# Reading a minibinder interface on a LuxR-related regulator

The starting design is a 68-residue minibinder that lays two helices against a LuxR C-terminal-related transcriptional regulator from Romboutsia sedimentorum.

Target sequence: MGILIVSDSFIVRDALYYMFNKKYGMETKILASNFLDLEKNLKKIEISKVNCMILDIEKENMKYIEFMKDDICENKIVVLDLHRSKEVCATSIKQGVDGYILNIAEKEEFMDKVNSIIEKGKKFYDIDLLQNILQDEYVECETLTNRENEILEEVGKGYSNKEIAKHLYITEYTVKKHISSILLKLNLRSRKNIIIYFKEKYSEKCANL

Starting binder: SLEDEQSEQLDDFLPKIKAWMSGGRGEEERAELKPMLEVLLAKMREVQRLQREERRRRKSGDHHHHHH

The binder's first helix runs past target residues Lys122 to Tyr125 and on to Ile93, Lys94 and Leu134. Its second helix returns across target Leu134, Leu130 and Ile127, ending beside Glu108 and Glu109.

All structures and binding effects here are computed predictions, not measurements. Substitutions are always in the binder, and each variant is compared with the reference, the best design so far.

## F13D

Q: Is the F13D variant predicted to bind the target more tightly than the reference?

A: No, predicted binding is far weaker. Binder Phe13, in the first helix, rests against target Leu130, whereas the aspartate variant cannot be placed reliably. A short, charged side chain probably suits this greasy surface poorly.

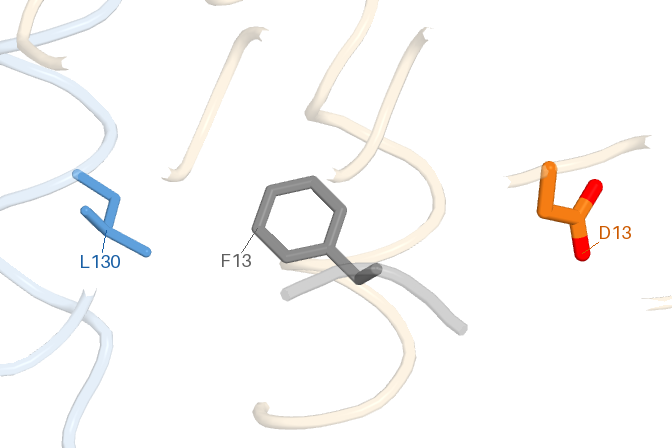
F13D laid onto the earlier pose near target Leu130, with the old side chain gray, the new one orange and target residues blue. Each close-up shows one of several predicted models, with close polar atoms joined by dashes; the discussion ignores those that don't recur across predictions.

## M44V

Q: With M44V, would the modelled complex be more or less stable?

A: About equally stable, so the reference stands. Valine keeps the contact that binder Met44 makes from the second helix to target Ile127, suggesting that a smaller hydrophobic side chain suffices.

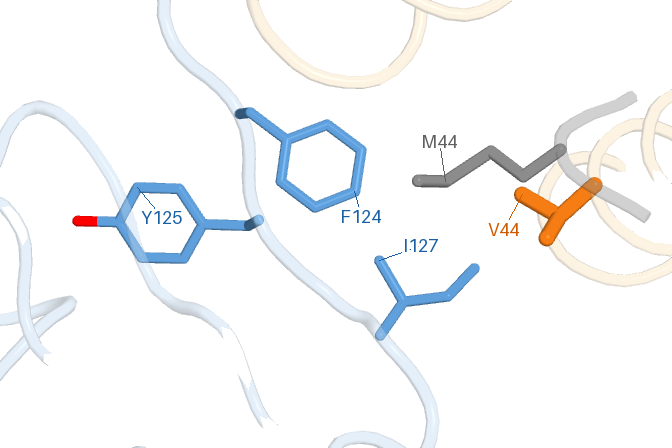
M44V beside target Phe124, Tyr125 and Ile127.

## L40F and L41Y

Q: Should the variant with L40F and L41Y be considered a downgrade?

A: Yes, a predicted downgrade, and it is dropped. Both second-helix positions still touch target Ile127, and binder Tyr41 adds hydrogen bonds to the backbone of target Ile127, Asp128 and Gln131. However, binder Ile17 loses target Leu130. The bulky rings may disturb the fit, though neither can be blamed individually.

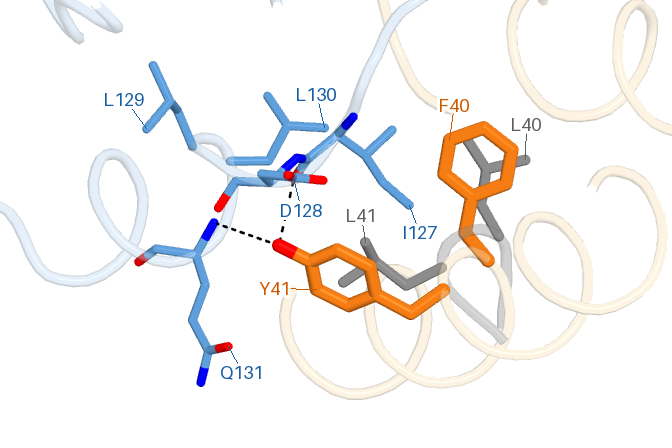
L40F and L41Y with target residues Ile127 through Gln131.

## D4N, S22N and L33Q

Q: Do D4N, S22N and L33Q together improve predicted affinity?

A: No, predicted affinity is steady, and the reference stays. Binder Asn4 replaces a salt bridge to target Lys122 with a hydrogen bond, Asn22 grazes target Lys94, and Gln33 gives up the leucine's contact with target Leu134. The pose shifts, and new contacts, including binder Phe13 with target Ile127, may offset the losses.

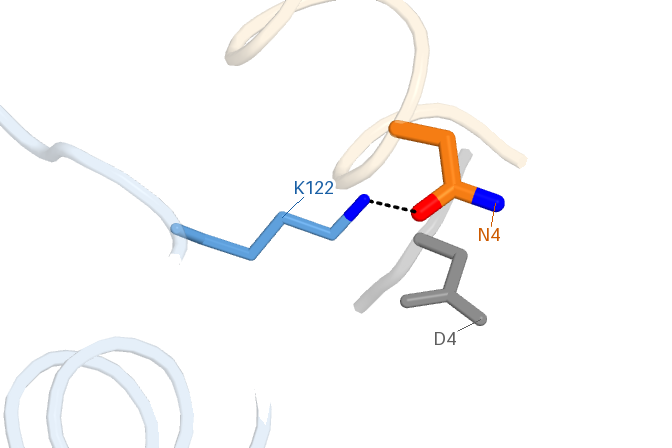
D4N beside target Lys122.

## L10K, L14F and K59Y

Q: Do L10K, L14F and K59Y do anything to predicted binding?

A: Yes, they weaken it greatly and are discarded. In the reference, binder Leu10 lies along target Lys123, Phe124 and Tyr125, Leu14 also meets Tyr125, and Lys59 pairs with target Glu108. The variant has no dependable pose. A buried charge, crowding or the lost salt bridge could each contribute.

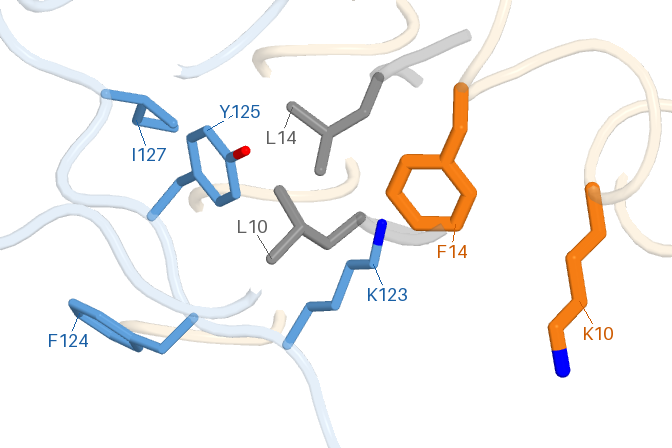
L10K and L14F laid onto the earlier pose near target Lys123, Phe124, Tyr125 and Ile127.

## Q6R

Q: With Q6R, would you expect a stronger or weaker binder?

A: Stronger, in the prediction, and this variant becomes the reference. Binder Gln6, early in the first helix, only brushes target Phe124. Arginine lies against that residue and hydrogen-bonds to the backbone of target Tyr125, plausibly because it combines a long stalk with a polar tip. The pose also shifts, and binder Arg30 loses its hold on target Leu134.

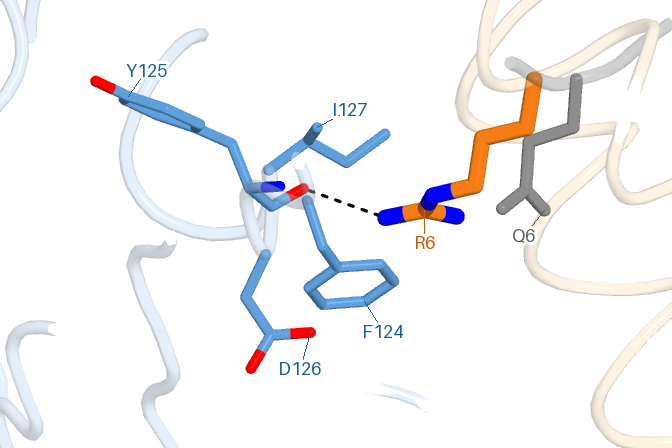
Q6R with target Phe124, Tyr125, Asp126 and Ile127.

## Q51N and R58I

Q: Is a variant carrying Q51N and R58I predicted to bind more tightly than the reference?

A: No, predicted binding is essentially unchanged, and neither substitution is kept. These positions, late in the second helix, make no lasting target contact before or after, which probably explains the indifference.

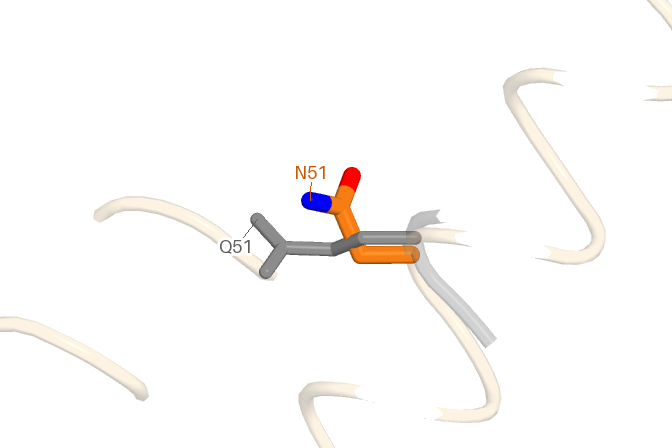
Q51N, with no target residue close enough to draw.

## Q51N alone

Q: If only Q51N went in, would the modelled complex be more or less stable?

A: About equally stable, leaving the reference in place. Neither side chain engages the target in this pose. The result also suggests that the preceding pair hides no large opposing effects.

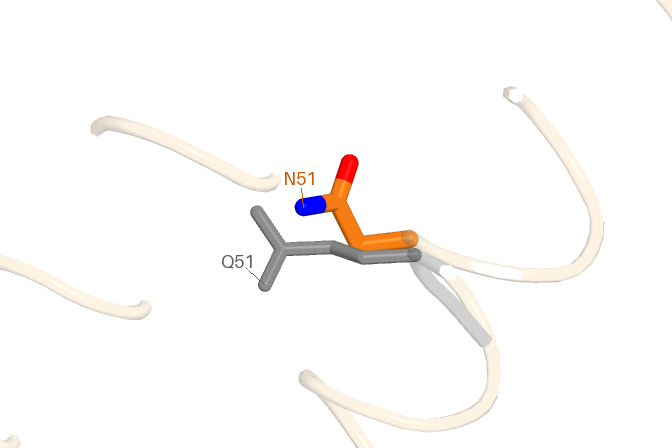
Q51N alone, with no target residue within drawing range.

## G23E and K59R

Q: Does the variant with G23E and K59R count as a downgrade?

A: Yes, a large predicted downgrade, so it is set aside. Binder Gly23, ending the first helix, skims target Val139 and Asn187, while Lys59 pairs with target Glu106 in the current reference. Neither replacement holds a target contact, the pose shifts, and binder Arg30 loses a salt bridge to target Glu137. Glycine may suit the approaching turn, but its role is not isolated.

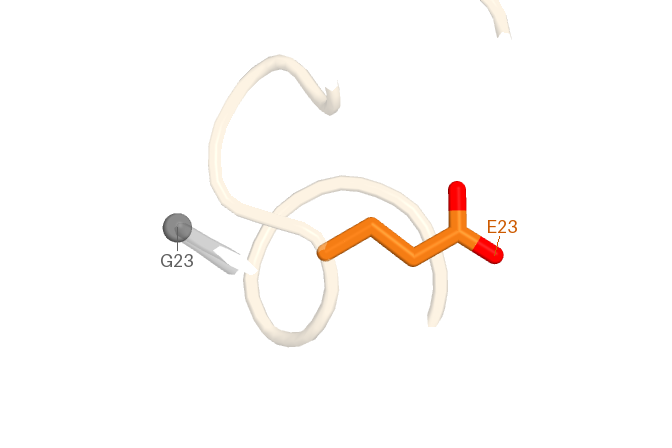
G23E with the old binder laid onto the new pose and no target residue close enough to draw.

## K18V and G23H

Q: Could you tell me whether K18V with G23H improves predicted affinity?

A: No, predicted affinity drops sharply, and the reference is retained. Binder Lys18 lies against target Lys94 and hydrogen-bonds to its backbone, a bond valine's side chain cannot make. Histidine adds bulk where Gly23 has none. Either could explain why the variant lacks a reliable pose.

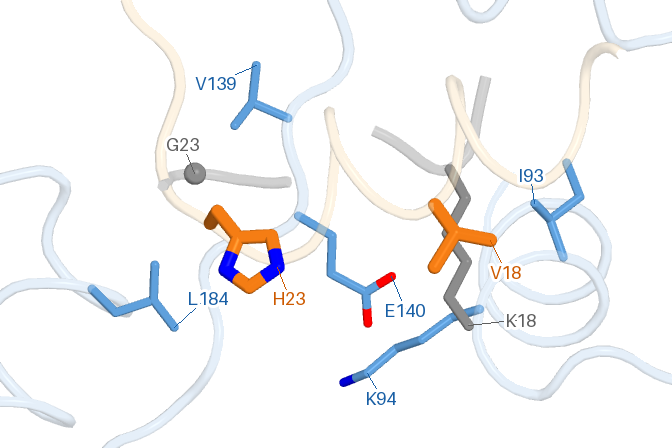
K18V and G23H laid onto the earlier pose near target Ile93, Lys94, Val139, Glu140 and Leu184.

## D4M and G24Y

Q: Do D4M and G24Y affect predicted binding at all?

A: Not really; the pair is neutral and is not kept. Binder Met4 abandons the salt bridge to target Lys122. In the binder's loop, Tyr24 reaches target Glu142 and Lys185, where glycine only grazes Asn187. The gain and loss may cancel, or both may be minor.

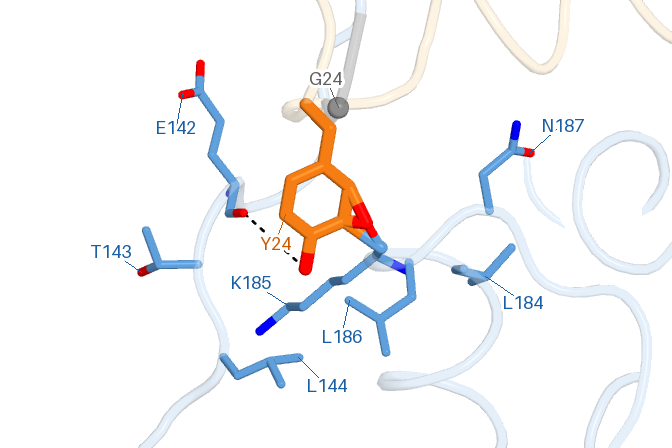
G24Y beside target Glu142, Lys185, Asn187 and their neighbours.

## P15V and L41R

Q: Would you expect P15V and L41R to make a stronger or weaker binder?

A: A stronger one, as modelled, and this becomes the reference. Binder position 15 has no steady target contact either way, but removing proline may regularize the first helix. Binder Arg41 keeps target Ile127 while giving up the leucine's contacts with Leu130 and Gln131. The pose shifts, bringing binder Arg30 and Leu33 onto target Leu134 and binder Leu37 onto target Ile127. The credit belongs to the pair.

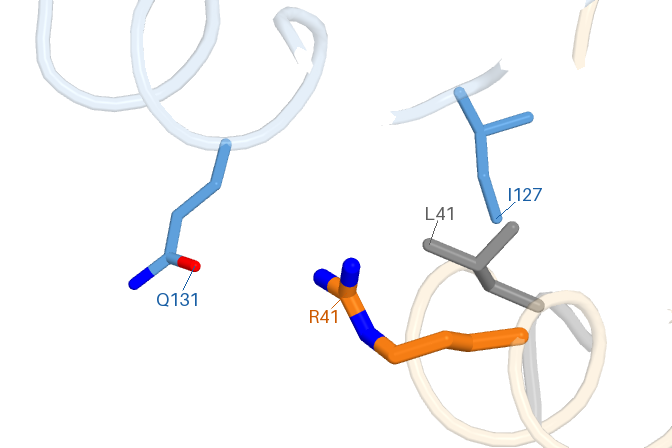
L41R near target Ile127 and Gln131, with the old binder laid onto the new pose.

## S7A

Q: Is the S7A variant predicted to bind more tightly than the reference?

A: No, predicted binding is far weaker, so serine stays. Binder Ser7 sits against target Lys122, and the alanine variant has no trustworthy pose. That contact alone does not explain so large an effect from losing a hydroxyl group.

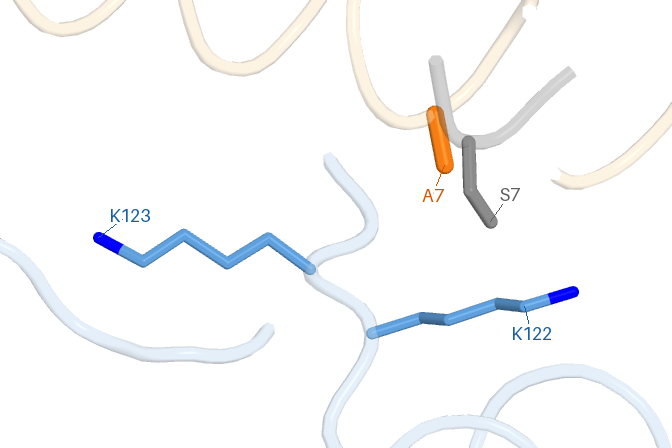
S7A beside target Lys122 and Lys123.

## Q51N with Arg6, Val15 and Arg41 in place

Q: In this background, would Q51N make the modelled complex more or less stable?

A: About equally stable, and the reference holds. Binder Gln51 now rests on target Asp112, which the shorter asparagine scarcely reaches. Elsewhere, binder Glu3 trades a salt bridge to target Lys120 for a hydrogen bond to Ser116, and binder Arg6 bonds to the backbone of target Lys123.

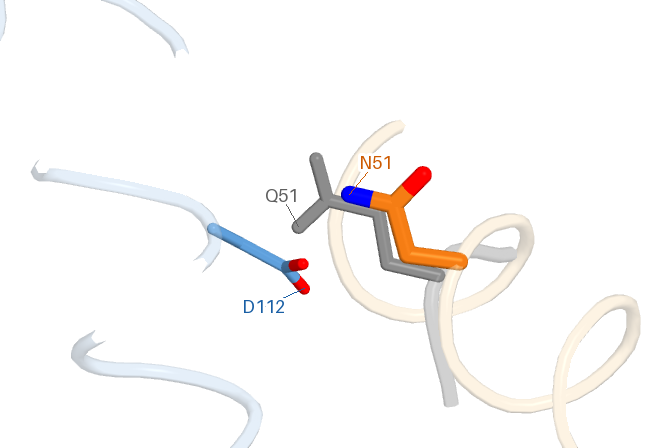
Q51N beside target Asp112.

## L10M, S22I and Q51N

Q: Should the variant with L10M, S22I and Q51N be considered a downgrade?

A: No, a predicted upgrade, and all three are carried forward. Binder Met10 keeps target Tyr125 but releases Lys123 and Phe124, while binder Leu14 picks up Lys123. Ile22 brushes target Asn187 where serine brushes Glu142, and Asn51 now hydrogen-bonds to target Asp112. Because Q51N alone is neutral, the gain probably needs at least one of its companions.

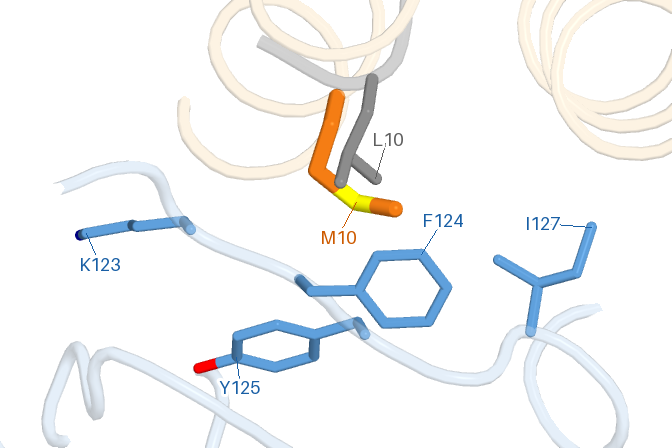
L10M with target Lys123, Phe124, Tyr125 and Ile127.

## The resulting design

The best design overall carries Q6R, L10M, P15V, S22I, L41R and Q51N. It is predicted to bind far better than the start, with a confidently modelled interface.

Final binder: SLEDERSEQMDDFLVKIKAWMIGGRGEEERAELKPMLEVLRAKMREVQRLNREERRRRKSGDHHHHHH

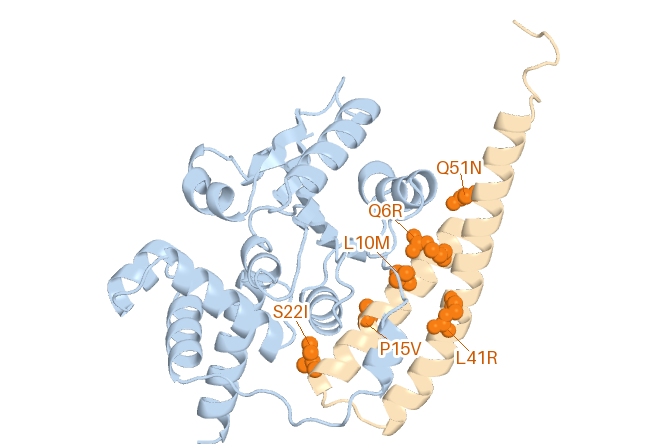
The final complex, with the target pale blue, the binder pale orange and side chains that differ from the start as orange spheres.

## What this target wants

The predictions favor a hydrophobic core. Binder Phe13 covers target Leu130, and Met10 and Leu14 meet target Tyr125. Binder Ile17, Trp20, Met21 and Leu33 share the patch around target Ile93, Ile133 and Leu134. Binder Leu37 and Met44 lie on target Ile127, with valine also tolerated at 44.

Around that core, the models favor polar side chains that can reach their partners. Binder Arg6 engages target Phe124 and the nearby backbone, and Lys18 bonds to the backbone of target Lys94. Binder Gln48, Asn51, Arg52 and Arg55 face the acidic target residues Glu108, Glu109 and Asp112. Arginine at binder position 41 is favored together with valine at 15, while positions 4 and 58 appear forgiving.

The clearest substitutions to avoid, by prediction, are aspartate at binder position 13 and alanine at 7. Paired aromatics at 40 and 41 also fare worse, despite added hydrogen bonds. Lysine at 10, phenylalanine at 14 and replacements of Lys18, Gly23 or Lys59 deserve caution, although that evidence comes only from combined substitutions.